Shaping a minibinder for a Flavobacteriales arsenate reductase

The starting design is an 81-residue helical minibinder that lays its first and third helices against the C-terminal helix of arsenate reductase from Flavobacteriales. All structures and binding outcomes here are computed predictions, with no assay behind them.

Target sequence: MELKSKQYSLLHNPRCKTSREGLEFLKSKRIEFDTILYLKNKLSKREIEILIDKSGLKPINLIRKQEKIWKELFEPKLLSKNEIIQAIFDHPKLMQRPFFISKTKAILANPPEECLKILLH

Starting binder sequence: NQEQRREQHDRIMIVMDYLEERNRRQPSPAVARAIRDARRYDARYRKSARLKAAGLVFEDISDADLDEEYRHLAREVLAVL

The site centres on the target's Leu116, Leu119 and Leu120. Binder helix 1 covers them with Arg11, Ile12, Ile14, Val15 and Tyr18, joined by Val77 and Leu78 of helix 3 and Leu81 in the tail. At the rim, binder Glu7 hydrogen-bonds to target Gln7, and binder Asp17 forms a salt bridge with target Arg30. This design begins as the running best.

The first candidate carries R11L, I14S, V77W and L81V. The old residues touch target Ile31, Leu116, Lys117, Leu119 and Leu120, and the arginine hydrogen-bonds to Leu119's backbone. With these replacements, predicted binding suffers badly. No reliable pose emerges, though losing both a hydrogen-bond donor and isoleucine's hydrophobic surface could contribute.

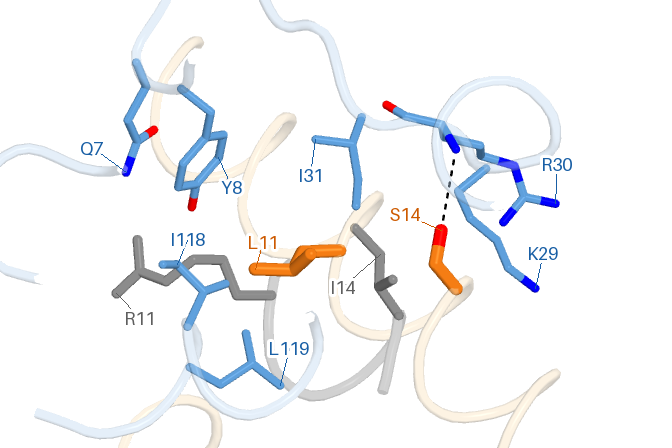
I14S and R11L near target Ile31 and Leu119, with old side chains gray, new ones orange and target residues blue. Here and below, any dashes link polar atoms that lie close in one sampled model; the text goes by what most predictions agree on, which may be fewer bonds.

Next come E7D, R11M, D17E and Y18Q, changing helix 1's contacts with target Gln7, Leu119 and Arg30, and the ring lying against target Phe25, Glu113 and Leu116. Per the model, they probably impair recognition. The binder's placement is uncertain; both acidic replacements keep their charge, so the lost arginine and ring are likelier causes.

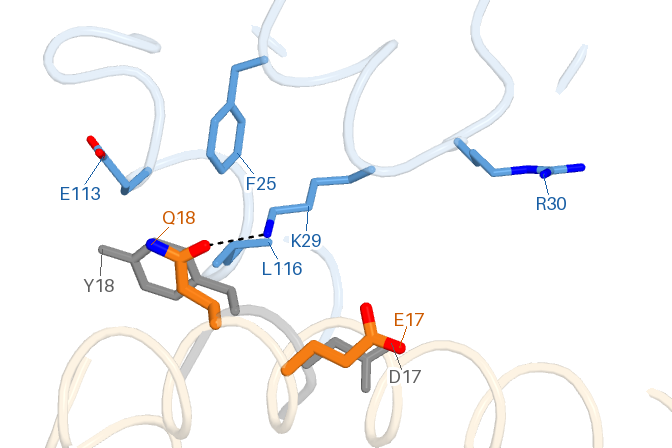
Y18Q and D17E beside target Phe25, Arg30 and Leu116.

I14F and V15N replace neighbours that share target Leu119 and also reach target Ile31 and Leu120, respectively. In this model, the pair appears to leave the binder far worse at binding. There is no dependable geometry, but an amide would pay to shed water among leucines, and phenylalanine may be too bulky.

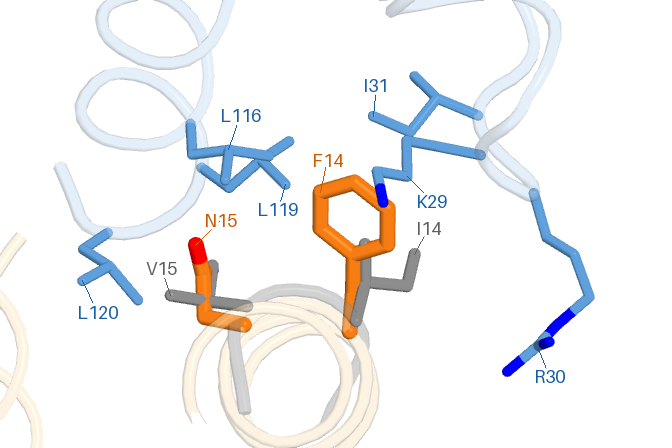
I14F and V15N laid onto the earlier pose, near target Ile31, Leu119 and Leu120.

R11M with I14F changes two residues resting on target Leu119. Computed binding suffers heavily, and the complex is poorly defined. Binder Val15 is intact here, so disturbing positions 11 and 14 seems sufficient.

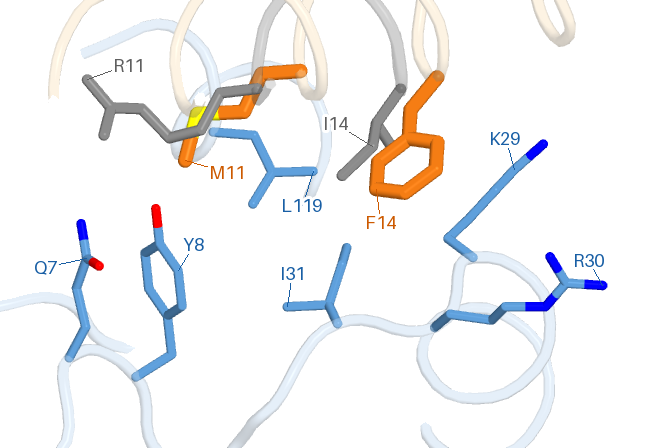
I14F and R11M around target Ile31 and Leu119.

R11L and V15R remove the arginine at target Leu119 and put one where valine meets target Leu119 and Leu120. The model says recognition is probably much impaired. It cannot place the binder convincingly, perhaps because the charge would now face hydrocarbon.

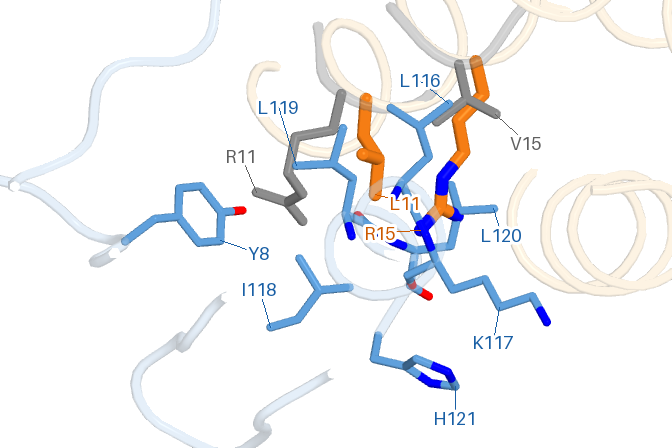
V15R and R11L overlaid on the earlier pose, with target Leu116, Leu119 and Leu120.

At the binder's other end, L78I and L81Q replace leucines that together cover target Leu116, Lys117 and Leu120. The modelled binder appears worse at binding. Its position is unresolved, but isoleucine's different branching and glutamine's polarity could each loosen this packing.

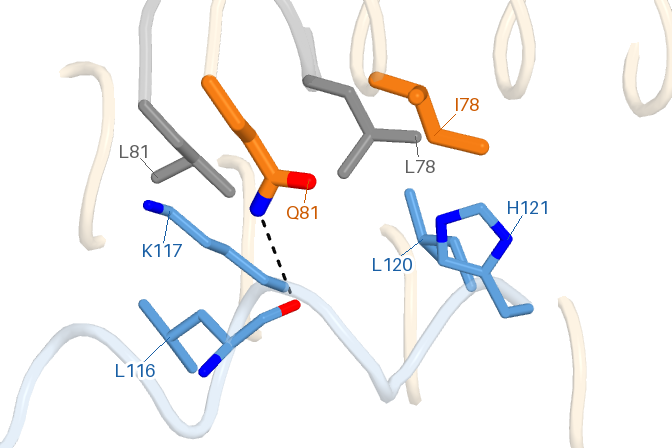
L81Q and L78I against target Leu116, Lys117 and Leu120.

R11L returns with L78F, altering contacts to target Leu119 and to target Lys117 and Leu120, respectively. Predicted binding suffers. Without a trustworthy pose, the larger ring and the missing hydrogen bond are both plausible causes.

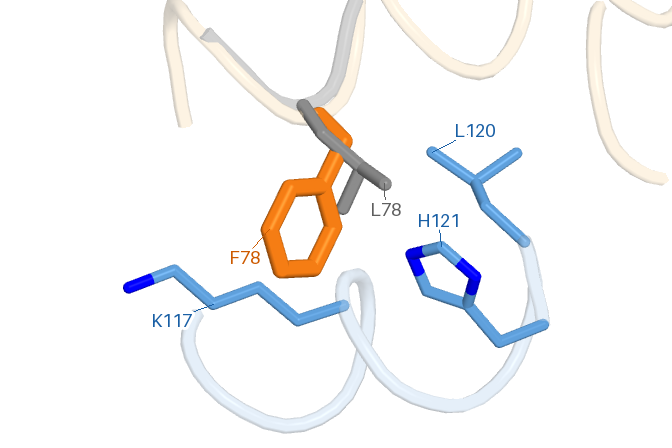
L78F near target Lys117, Leu120 and His121.

I12M changes a helix 1 residue touching target Leu120, and V57E a loop residue with no lasting target contact. Per the model, the pair probably enhances recognition, and it enters the running best. Binder Met12 still meets that leucine, while Glu57 stays unengaged. Flexible methionine may fit more comfortably, or glutamate may suit the loop; the contacts do not decide it.

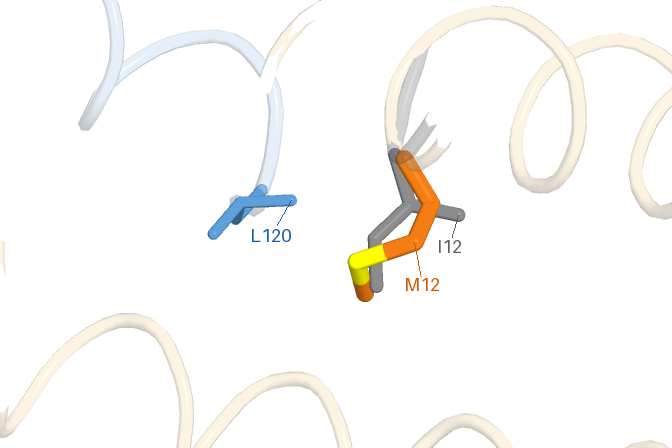
I12M beside target Leu120.

On that background come M12V, I14L, Y70F and L81Q. Binder Met12 meets target Leu120, Ile14 meets target Lys29, Ile31 and Leu119, Tyr70 in helix 3 grazes target Leu119 and Leu120, and Leu81 covers target Leu116 and Lys117. In this model, the binder appears far worse at binding. No clear pose remains, suggesting that even modest changes in shape and polarity can add up.

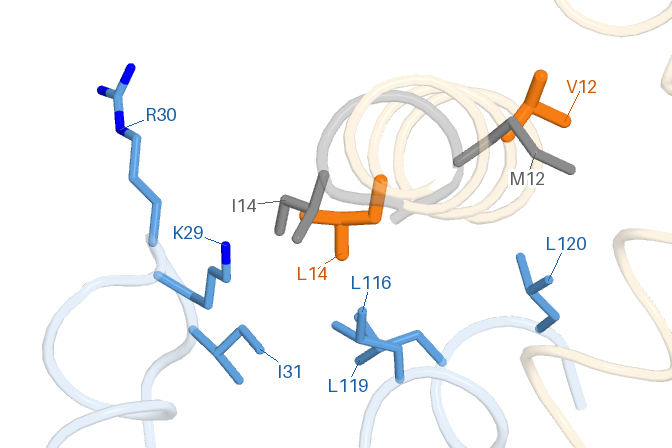
I14L and M12V laid onto the earlier pose, near target Ile31, Leu119 and Leu120.

H72R and V77A both lie in helix 3, where the histidine has no regular target partner and the valine rests on target Leu120. Predicted binding improves, and both are carried forward. Binder Arg72 finds no partner either, and Ala77 only brushes the leucine. The contacts do not explain the gain, although both new residues generally favor a helix more than their predecessors.

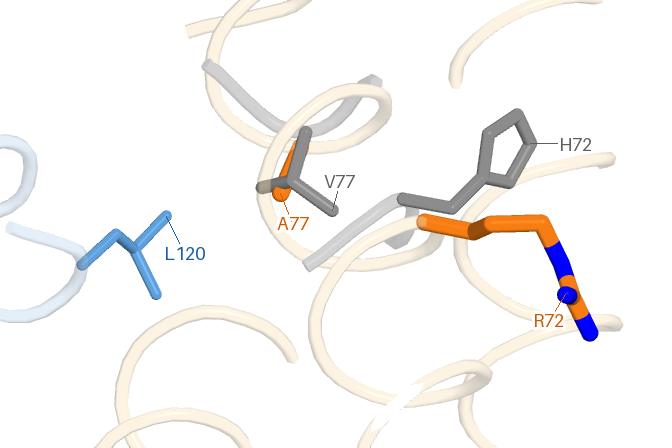
V77A and H72R, with target Leu120.

E7Q and A74L replace residues in glancing contact with target Gln7 and Leu120, respectively. According to the model, they probably impair recognition severely. Position 7 disengages, and binder Leu74 settles on target Leu120 while binder Met12 and Leu78 lose it. Binder Val15 gains target Leu116, and Arg11 trades its backbone hydrogen bond for bonds to target Gln7 and Tyr8. The added bulk on helix 3 may shift the whole interface.

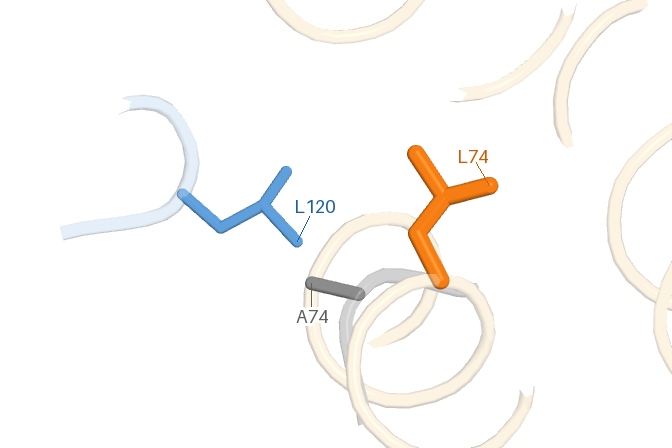
A74L next to target Leu120.

E7D shortens the side chain skimming target Gln7, while R44A changes a helix 2 residue outside the interface. The modelled binder appears no better or worse at binding, so neither is kept. Binder Asp7 remains a marginal contact. Target Lys29 gains packing from binder Tyr18 and a salt bridge with binder Glu21, apparently without net benefit.

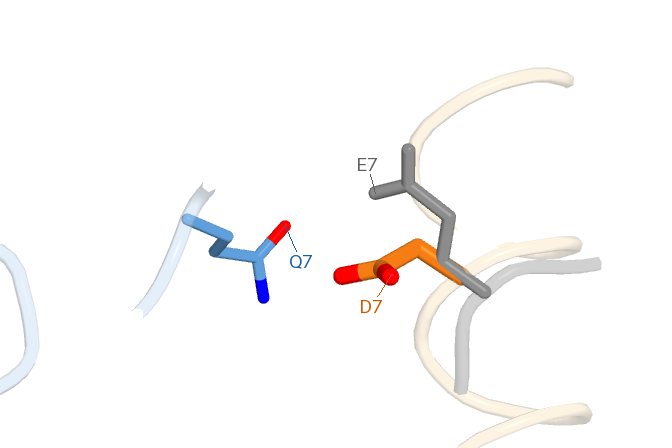
E7D beside target Gln7.

I14Y and Y70H replace the isoleucine nestled against target Lys29, Arg30, Ile31 and Leu119, and the tyrosine grazing target Leu119 and Leu120. Computed binding suffers greatly. Binder Tyr14 reaches target Met1 and hydrogen-bonds to the backbone of target Lys29, a residue binder Tyr18 now touches too, but it gives up target Arg30 and Ile31. Binder His70 disengages, and Arg11 again loses its bond to target Leu119. The new contacts seem a poor exchange for the original seating.

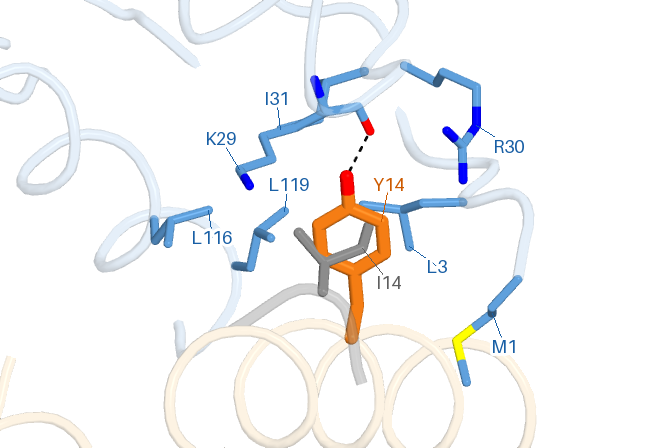
I14Y among target Met1, Lys29, Ile31 and Leu119.

R11E, I14Y, D17H and Y18R rewrite the helix 1 face that touches target Leu119, Ile31, Arg30 and Phe25, among others. Per the model, recognition is probably far poorer. The docking is indeterminate; plausibly it matters that glutamate cannot donate arginine's hydrogen bond and histidine cannot keep aspartate's salt bridge.

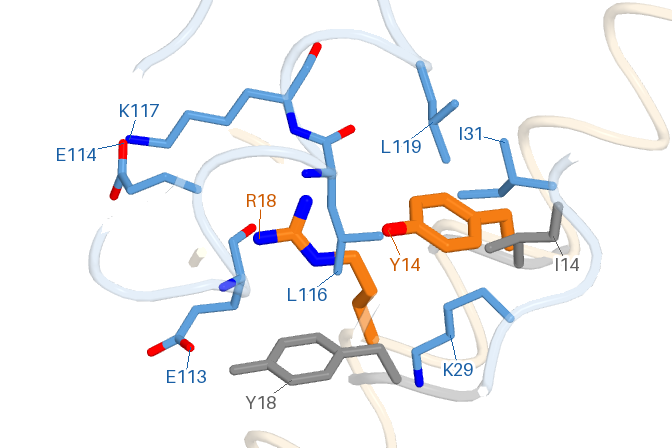
I14Y and Y18R superposed on the earlier pose, near target Ile31, Glu113 and Leu116.

E20R in helix 1, R36A and R44A in helix 2, and I61V in a loop all replace residues without persistent target contacts. In this model, they appear to leave the binder worse at binding. The new residues make none either, so any explanation is indirect, perhaps altered charge or fold stability.

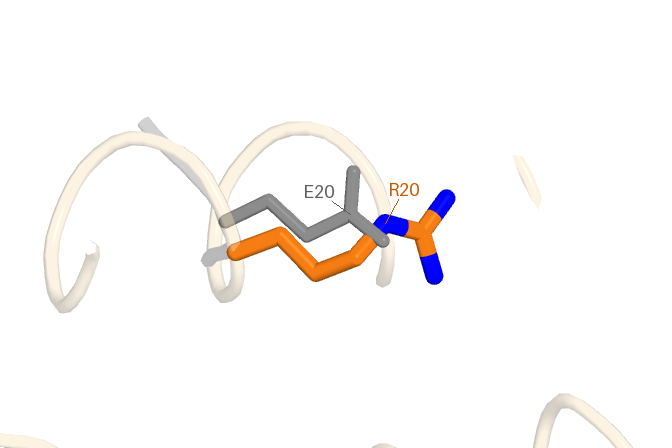
E20R, with no target residue close enough to be drawn.

E7D and R44A return alongside E69M and Y70F in helix 3. Of the old residues, only Glu7 and Tyr70 reach the target, lightly, at its Gln7 and its Leu119 and Leu120. Predicted binding improves, and all four join the running best. Binder Asp7 hydrogen-bonds to target Gln7, Phe70 brushes target Leu120, and Ala44 and Met69 stay unengaged. Binder Arg11 adds a bond to the backbone of target His121, while Tyr18 and Glu21 again engage target Lys29. Since E7D and R44A were neutral together, the helix 3 pair probably contributes, alone or in concert with them.

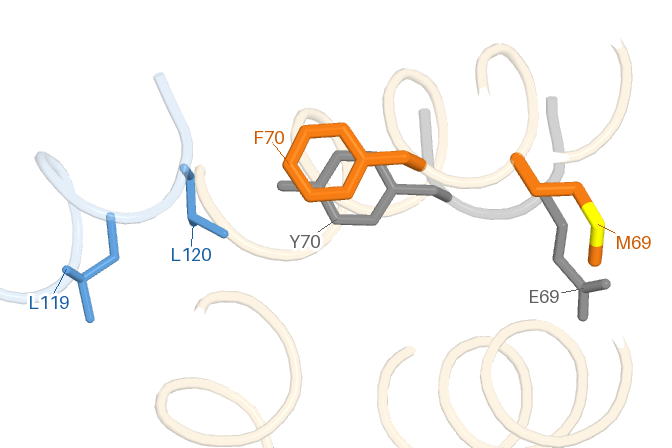
Y70F and E69M near target Leu119 and Leu120.

V15L and Y18E replace the valine on target Leu119 and Leu120 and the ring spanning target Phe25, Lys29, Glu113 and Leu116. The model indicates that recognition is probably sharply impaired. No credible pose results; glutamate would remove aromatic packing and could repel target Glu113, while leucine may crowd the centre.

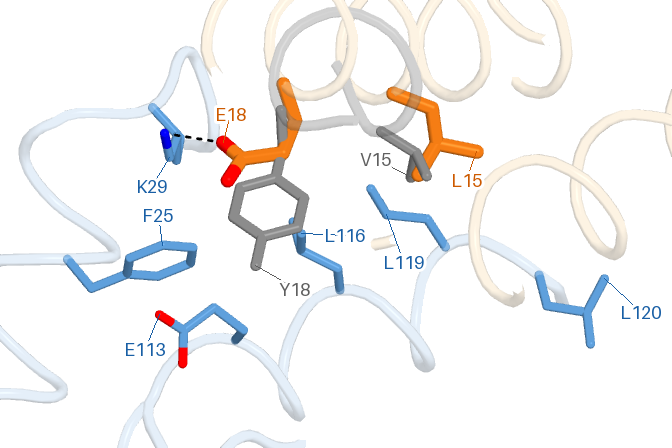
Y18E and V15L facing target Phe25, Glu113, Leu119 and Leu120.

D7N, R11P, V15Y and Y18Q change the residues hydrogen-bonded to target Gln7, Leu119 and His121, along with that same valine and ring. The binder appears much worse at binding in this model. Its orientation is unsettled, but proline likely disturbs helix 1, and tyrosine may not fit valine's space.

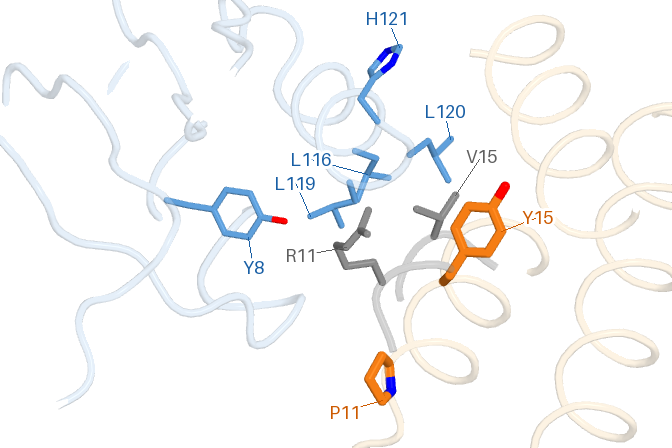
R11P and V15Y laid onto the earlier pose, near target Leu119, Leu120 and His121.

R11V, I14V, V15L and L81Y alter three residues gathered on target Leu119 and the tail leucine on target Leu116 and Lys117. Predicted binding suffers severely, with no well-defined complex. The replacements are largely hydrophobic, which suggests that this surface also demands the proper shape and hydrogen bonding.

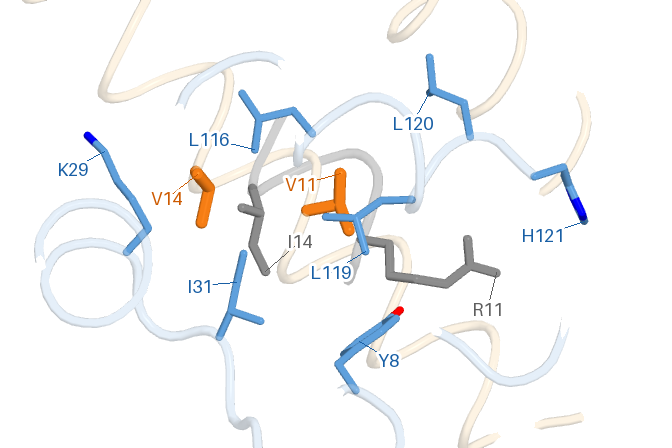
I14V and R11V near target Ile31, Leu119 and His121.

The best design overall therefore carries E7D, I12M, R44A, V57E, E69M, Y70F, H72R and V77A. It is predicted to bind far better than the start, with a confidently modelled interface.

Final binder sequence: NQEQRRDQHDRMMIVMDYLEERNRRQPSPAVARAIRDARRYDAAYRKSARLKAAGLEFEDISDADLDEMFRRLAREALAVL

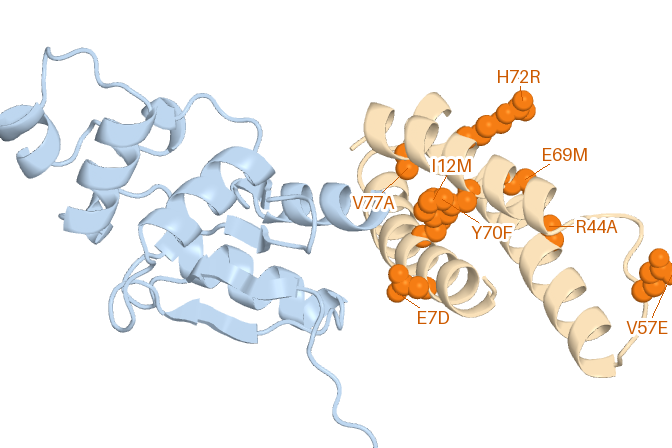
The final complex, with the target pale blue, the binder pale orange and side chains that differ from the start as orange spheres.

The predictions favor a closely fitted hydrophobic cover for target Leu116, Leu119 and Leu120: binder Met12, Ile14 and Val15, an aromatic Tyr18 reaching target Phe25, and leucines at 78 and 81. They favor arginine at 11, hydrogen-bonded to the target's C-terminal backbone, and small residues at 74 and 77. At the rim, acidic residues at binder positions 7 and 21 suit target Gln7 and Lys29, though neither is shown to help by itself. Because replacements always come in groups, each of these preferences is an inference. The predictions argue against replacing binder Arg11, reshaping positions 14 and 15, adding bulk at 74, or putting strongly polar side chains at 15, 18 or 81. Every predicted gain keeps that core and adjusts the residues around it.